User: What chemical problem does a minibinder face on the HRDC domain-containing protein from Paenibacillus?

The target sequence, possibly a single domain, is: TGGSSGRRDRSRVRDLSPSAVNETVFEQLRLIRRELAGREHVPSYIIFNDATLREMSVVCPQTEAEMLRVKGVGEVKYRKYGKPFLEFFQNEM

The starting binder is: SILEELRRMLIRATKDIIRIAEKLRRTGRLDEEKMDRKMGALAEVMNQYAEEAGEGAEEAEEIVEAIQHLHPRDPEFIRKLRELLRLLRAQ

The predicted pose of the binder on its target:
Amino acid sequence: TGGSSGRRDRSRVRDLSPSAVNETVFEQLRLIRRELAGREHVPSYIIFNDATLREMSVVCPQTEAEMLRVKGVGEVKYRKYGKPFLEFFQNEM
Amino acid sequence: SILEELRRMLIRATKDIIRIAEKLRRTGRLDEEKMDRKMGALAEVMNQYAEEAGEGAEEAEEIVEAIQHLHPRDPEFIRKLRELLRLLRAQ
Repeated sequence: TGGSSGRRDRSRVRDLSPSAVNETVFEQLRLIRRELAGREHVPSYIIFNDATLREMSVVCPQTEAEMLRVKGVGEVKYRKYGKPFLEFFQNEM
Repeated sequence: SILEELRRMLIRATKDIIRIAEKLRRTGRLDEEKMDRKMGALAEVMNQYAEEAGEGAEEAEEIVEAIQHLHPRDPEFIRKLRELLRLLRAQ
């Protein structure tokens, strides 16, 4: 369908390819990170950098063990920041 | 080559981040959005570089990982980035 001409696309999730679904998840993870970074008063990369969030969006971890296998998610960062991200996948994915 | 291009990209990204951190030291002001973008770009290019370079990238990867835990105000942040530059330029 040719719904939007001349403007930036607002995703329709049901029509998205697998890579576009991953991008939608990635953007949701960035929102979670933004909230955490604000509360912690640190730059967002201290929480998780974009490369790590992209890997999460591909892996879609459902358990702590799966989260810890994501590149860039170590025990220290998981203990500090990981739970809201895991809960997102467990509740929304 | 692709490896040489990725190395040049890493050098530029590292220098950009150093400049942002140096500005923070001089002025007390941090452009947080710009820093976040540059730190993400560095990590992404490092992942690609490590895939191409293999074992030769381990030291550089460790530095990029370490700075993900450091605030730009931490003196170790710039020191590690300067070490990264030395490693990349020695290739």

Reply: It has to cover exposed nonpolar side chains while satisfying nearby polar groups that would otherwise bond to water. The target's Pro43 and Tyr45 offer rings to pack against, Ser44 and Asn49 offer hydrogen bonds, and lysines and arginines add positive charge. All structures and binding effects here are computed, with no experimental measurements.

User: The first step mutates the binder's Met39 to Leu, Glu61 to Asp and His71 to Arg. What happens?

Reply: Predicted affinity decreases sharply. Originally, Met39 in helix 2 rests on target Tyr45, Glu61 in helix 3 forms a salt bridge with target Lys71, and the loop residue His71 lies against target Pro43. The variant has no reliable pose, and the three effects cannot be separated.

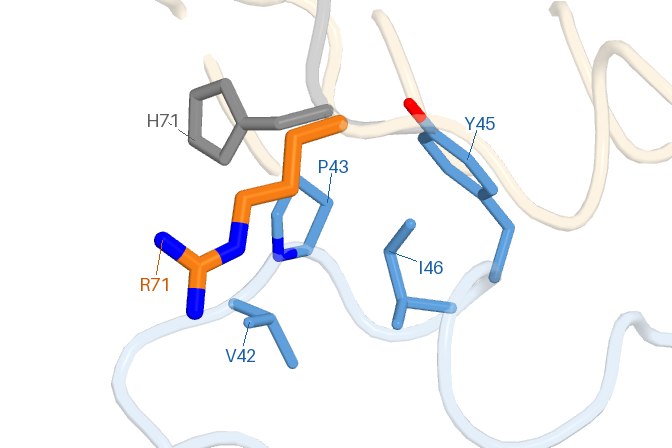
His71 to Arg is overlaid on the earlier pose, with the old side chain gray, the new one orange, and target residues including Pro43 and Tyr45 blue. These views use one predicted model apiece and draw its polar contacts as dashes; only those that persist from model to model count as bonds in the text.

User: What about His71 to Ser alone?

Reply: It is predicted to bind far more weakly. Serine is probably too small to cover target Pro43 as the histidine ring does, though there is no dependable structure to confirm this.

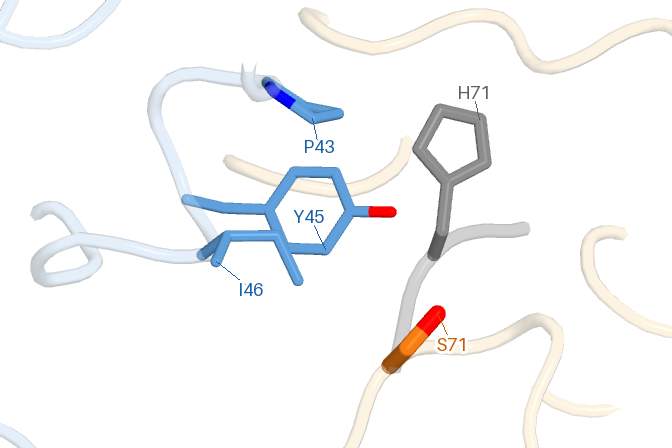
His71 to Ser is shown beside target Pro43, Tyr45 and Ile46.

User: And Asn47 to Asp?

Reply: That is expected to reduce affinity. Asn47, in helix 2, sits against target Lys71. A negative charge might seem suited to a lysine, but the variant cannot be placed with confidence, and the contacts leave the loss unexplained.

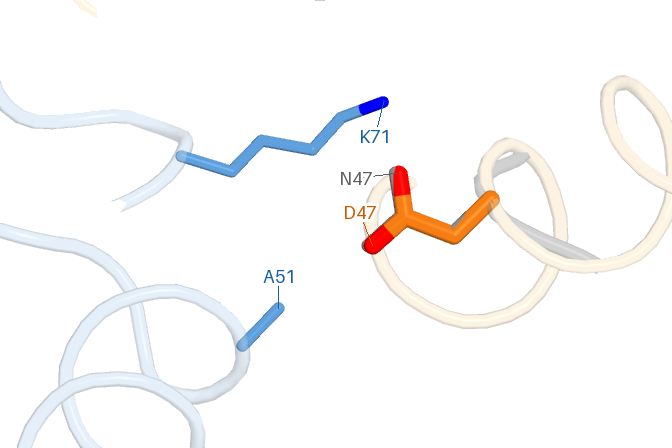
Asn47 to Asp is overlaid on the earlier pose near target Ala51 and Lys71.

User: How do Glu61 to Leu, Gln68 to Leu and His71 to Ile fare?

Reply: They bring a large predicted loss, with no trustworthy pose. Leucine can reproduce neither Glu61's salt bridge to target Lys71 nor Gln68's side-chain hydrogen bond to target Asn49, and the ring against target Pro43 goes too. Any of these could contribute. The starting design remains the baseline.

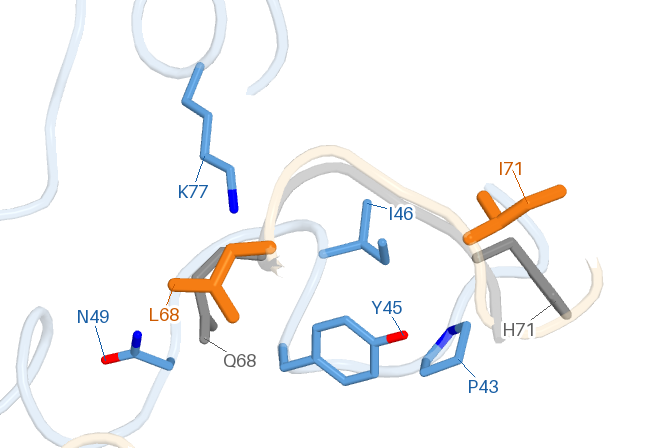
Gln68 to Leu and His71 to Ile are overlaid on the earlier pose near target Pro43, Asn49 and Lys77.

User: What comes of Glu33 to Asp with His69 to Phe?

Reply: Predicted affinity increases, and both mutations enter the baseline. In helix 2, Glu33 has no stable partner, whereas Asp33 forms a salt bridge with target Arg30. In helix 3, His69 touches target Lys77, while the more hydrophobic Phe69 covers target Val76 as well. Either change could explain the gain. Nearby, binder Glu32 bonds to target Ser44, and binder Asp36 trades its bond to that serine's backbone for a salt bridge with target Arg33.

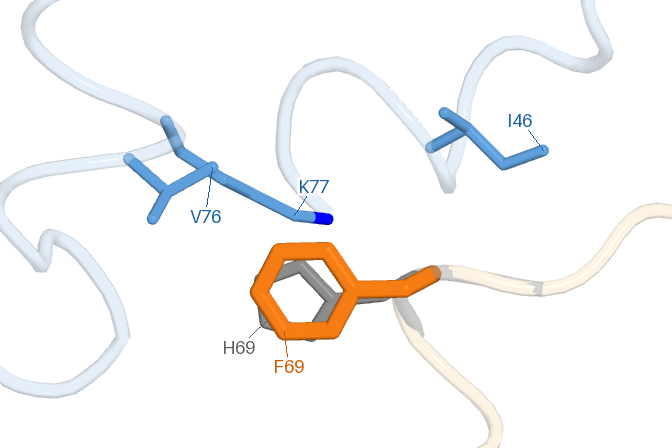
His69 to Phe is shown with target Ile46, Val76 and Lys77.

User: And Gln68 to Asn?

Reply: This is expected to enhance affinity, and it is kept. Both amides bond to target Asn49, and both backbones to target Lys77. The shorter side chain may let the binder settle differently: its Asp36 gains hydrogen bonds to target Ser44, and its Glu44 meets target Ala51. Meanwhile, binder Leu30, Glu32 and Asp33 lose their respective contacts with target Pro43, Ser44 and Arg30.

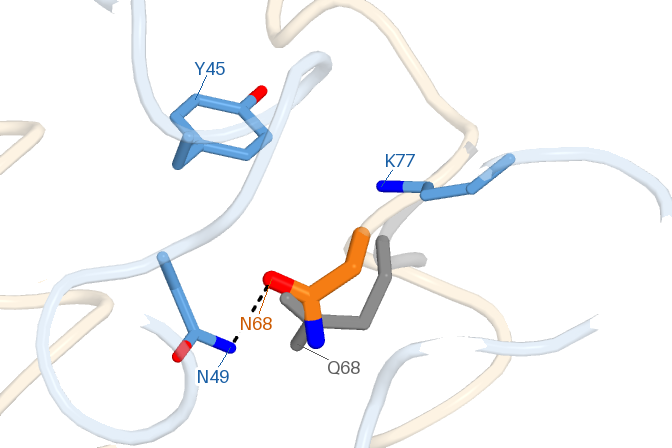
Gln68 to Asn appears with target Tyr45, Asn49 and Lys77.

User: What do Met39 to Trp and Asn47 to Met do?

Reply: They are expected to hurt badly. The original helix 2 residues lie against target Tyr45 and Lys71, respectively. Tryptophan may be too bulky where flexible methionine fits, but the pose is uncertain and neither mutation is isolated.

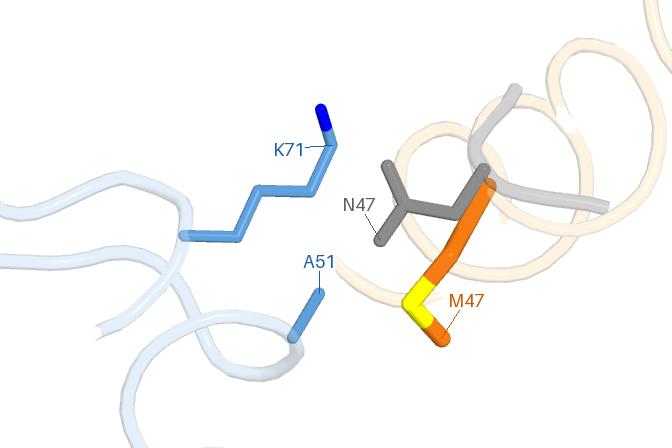
Asn47 to Met is overlaid on the earlier pose near target Ala51 and Lys71.

User: How about Glu32 to Asp, Asp36 to Ser and Arg37 to Glu, all in helix 2?

Reply: The variant is predicted to bind more tightly and becomes the baseline. Where Glu32 only grazes target Pro43, Asp32 bonds to both the side chain and backbone of target Ser44. It takes over that role from position 36, where serine keeps the bond to target Tyr45's backbone. Position 37, previously unengaged, just brushes target Asp50.

Binder Leu30 and Asp33 regain target Pro43 and Arg30, while binder Glu44 and Glu61 lose salt bridges to target Arg54 and Lys71. The rearranged hydrogen bonds may help outweigh those losses, though no single mutation can be credited.

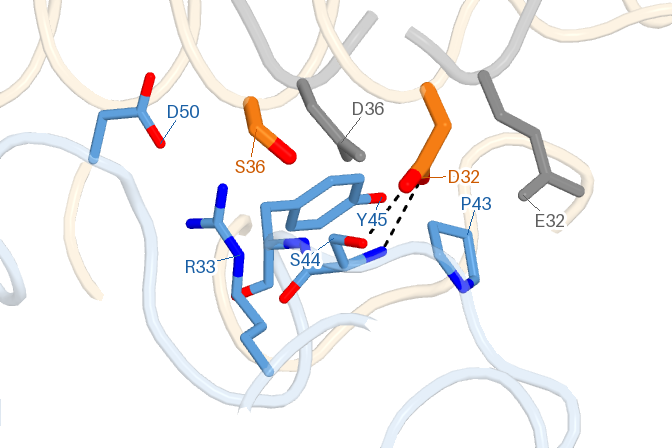
Asp36 to Ser and Glu32 to Asp are shown around target Pro43, Ser44 and Tyr45.

User: What does Glu44 to Leu do?

Reply: Predicted affinity falls steeply. This helix 2 glutamate has no persistent contact in the baseline, and leucine adds packing against target Ala51. The contacts do not explain the loss, so an added contact alone is a poor guide.

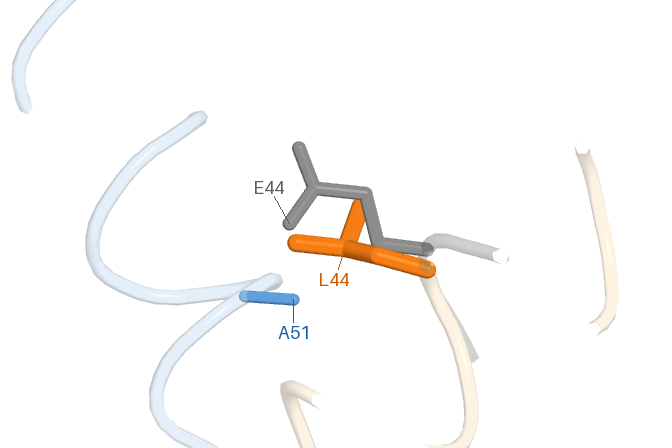
Glu44 to Leu is shown beside target Ala51.

User: And Glu37 to Leu with Asn68 to Val?

Reply: A large loss is predicted. Leu37 gives up a marginal contact with target Asp50. Val68 retains its backbone bond to target Lys77 but has no amide for target Asn49, a plausible cause that this paired step cannot establish.

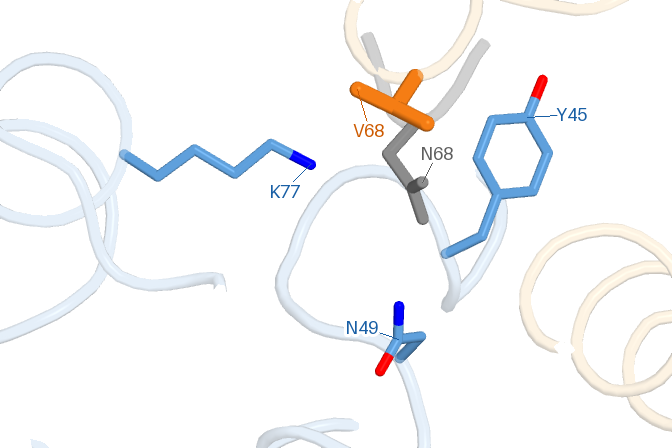
Asn68 to Val appears with target Tyr45, Asn49 and Lys77.

User: What about Leu70 to Ala and Phe77 to Leu?

Reply: Predicted affinity is about unchanged, so the baseline stays. Loop position 70 bonds to target Tyr45 through its backbone, which alanine preserves. In helix 4, Leu77 only skims that tyrosine where Phe77 packs against it. Binder Ser36 gains a backbone bond to target Asp50, possibly compensating.

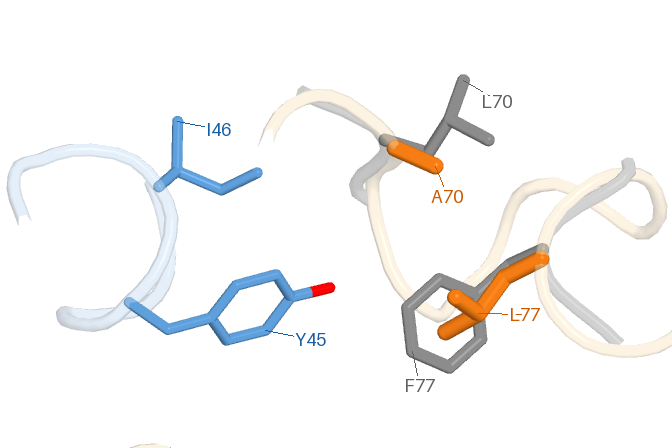
Leu70 to Ala and Phe77 to Leu are shown with target Tyr45 and Ile46.

User: What follows from Met39 to Arg, Asn68 to Gln and Pro72 to Ser?

Reply: Binding is predicted to be much weaker, and no credible pose emerges. Arginine puts charge where Met39 covers target Tyr45, and serine removes the loop proline's ring from target Pro43 and Tyr45. Gln68 also reverses the earlier favorable shortening beside target Asn49. All three may contribute.

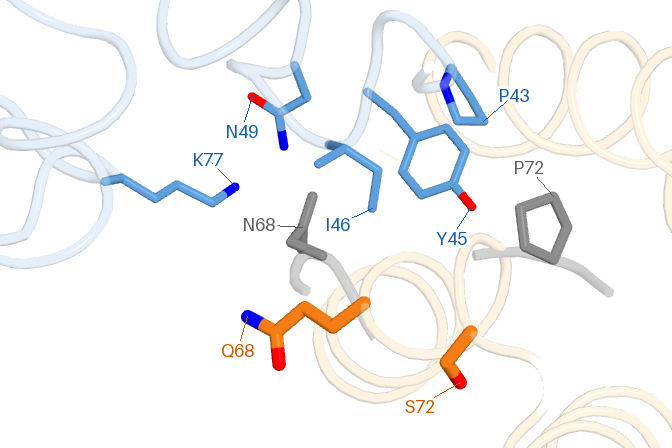
Asn68 to Gln and Pro72 to Ser appear with target Pro43, Tyr45 and Asn49.

User: And Met9 to Ile with Met35 to Ala?

Reply: The pair is expected to help, and both are carried forward. Position 9, in helix 1, makes no lasting target contact either way. Ala35, in helix 2, still touches target Tyr45, and binder Ser36 gains a backbone-to-backbone bond with target Asp50. The smaller side chain may let the helix approach more closely, although Ile9 could act through the fold.

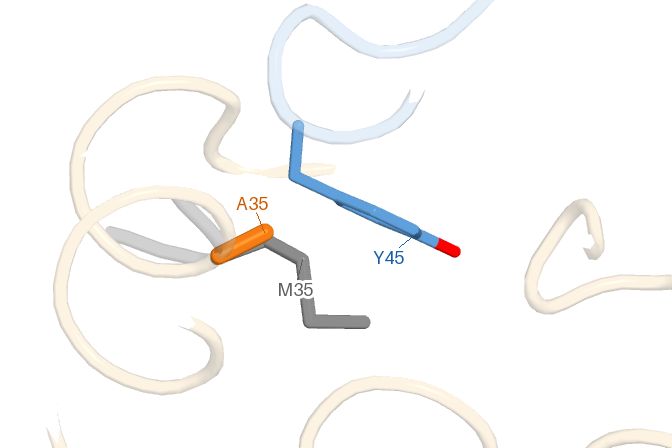
Met35 to Ala is shown against target Tyr45.

User: How do Arg12 to Glu and Leu70 to Ile compare?

Reply: They make little predicted difference and are not kept. Position 12, in helix 1, stays without a regular partner, and binder Glu44 picks up contact with target Ala51. Ile70 preserves the backbone bond to target Tyr45, again suggesting that this side chain matters little.

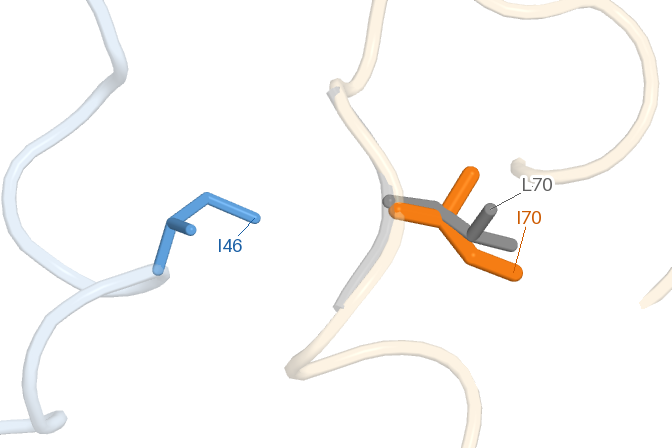
Leu70 to Ile is shown beside target Ile46.

User: What about Ala35 to Met and Pro72 to Ala?

Reply: They are expected to reduce affinity greatly. Bulk returns beside target Tyr45, while the loop loses the rigid ring that meets target Pro43 and Tyr45. Either might disturb the fit, but the new arrangement is unresolved.

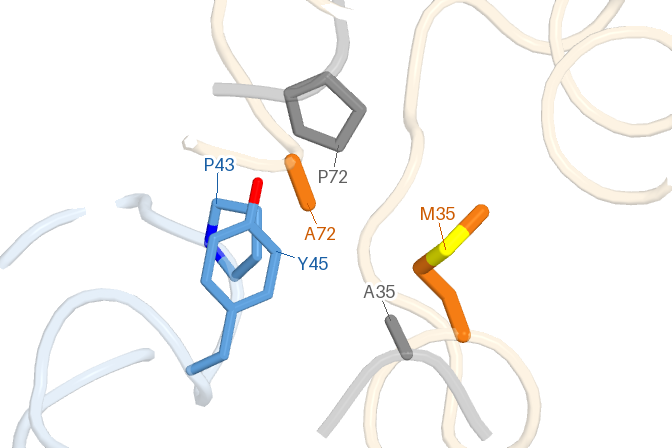
Pro72 to Ala and Ala35 to Met are overlaid on the earlier pose near target Pro43 and Tyr45.

User: And Asp32 to Glu with Pro72 to Leu?

Reply: This step gives a heavy predicted loss, without a reliable pose. The longer acid may misalign the bonds to target Ser44, and leucine may fail to hold the loop against target Pro43 and Tyr45.

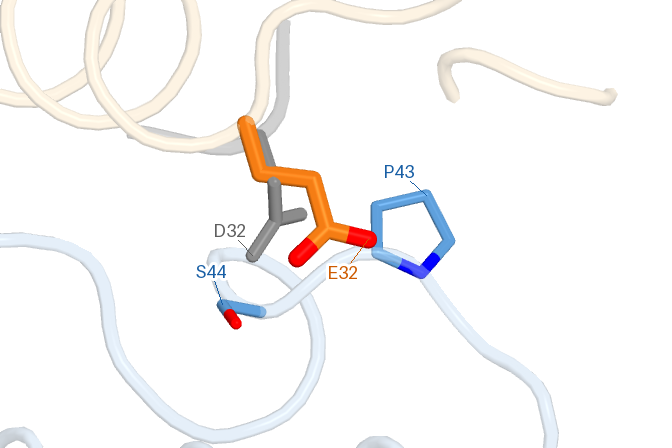
Asp32 to Glu is overlaid on the earlier pose near target Pro43 and Ser44.

User: What happens with Asp33 to Phe and Phe77 to Met?

Reply: Predicted affinity decreases greatly. Phe33 lies against target Arg30 but cannot form aspartate's salt bridge, and Met77 hardly reaches target Tyr45. Binder Ser36 also loses its bonds to the backbones of target Tyr45 and Asp50, suggesting a wider disturbance.

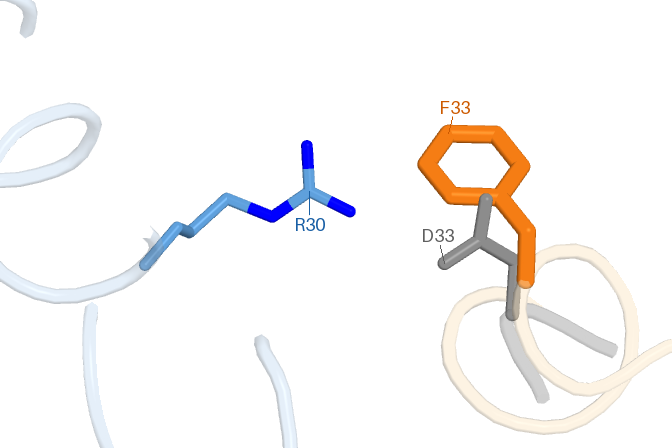
Asp33 to Phe is shown beside target Arg30.

User: And Asp32 to Arg with Pro72 to Asn?

Reply: The variant is predicted to bind far more weakly, and its placement is uncertain. Arginine's side chain cannot accept hydrogen bonds from target Ser44 as aspartate's can, and asparagine lacks proline's nonpolar ring for target Pro43 and Tyr45. Either could be responsible.

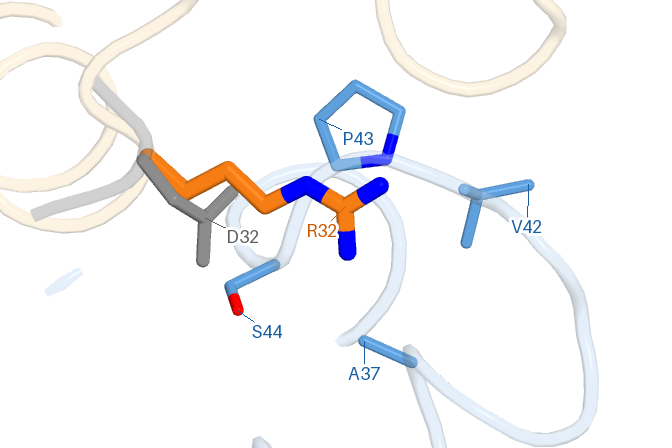
Asp32 to Arg is overlaid on the earlier pose near target Val42, Pro43 and Ser44.

User: Which design is best overall?

Reply: The baseline reached with Met9 to Ile and Met35 to Ala is predicted to bind far more tightly than the start, with a confidently modelled interface. It also carries Asp32, Asp33, Ser36, Glu37, Asn68 and Phe69.

Its sequence is: SILEELRRILIRATKDIIRIAEKLRRTGRLDDDKASEKMGALAEVMNQYAEEAGEGAEEAEEIVEAINFLHPRDPEFIRKLRELLRLLRAQ

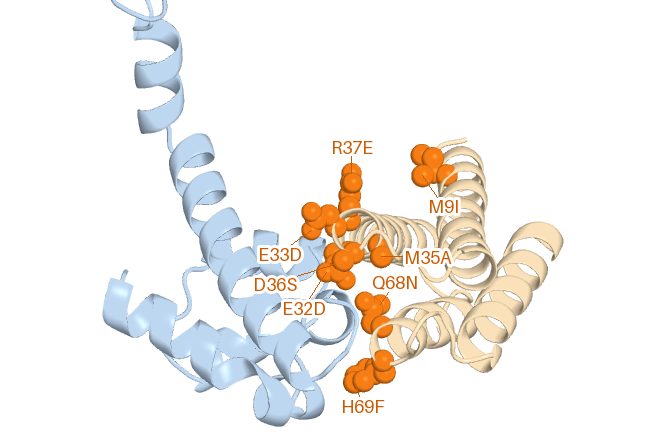
The final complex shows the target in pale blue and the binder in pale orange, with side chains that differ from the start as orange spheres.

User: What does this target want from a binder?

Reply: The predictions favor close packing around two target rings. Target Tyr45 is surrounded by the binder's small Ala35, flexible Met39, rigid Pro72 and aromatic Phe77, and target Pro43 by binder Leu30, His71 and Pro72. The binder's Phe69 adds hydrophobic cover for target Val76 and Lys77.

Around that packing, they favor short polar binder residues: Asp32 for target Ser44, Asp33 for target Arg30, Ser36 for the target backbone at Tyr45 and Asp50, and Asn68 for target Asn49. Binder position 70 contributes through its backbone and appears to tolerate leucine, alanine or isoleucine.

In the binder, the predictions argue against Ser71, Asp47 and Leu44, each unfavorable alone. They also disfavor every combination that replaces Met39, Pro72 or Asp32, or makes position 68 nonpolar, although those effects are never isolated.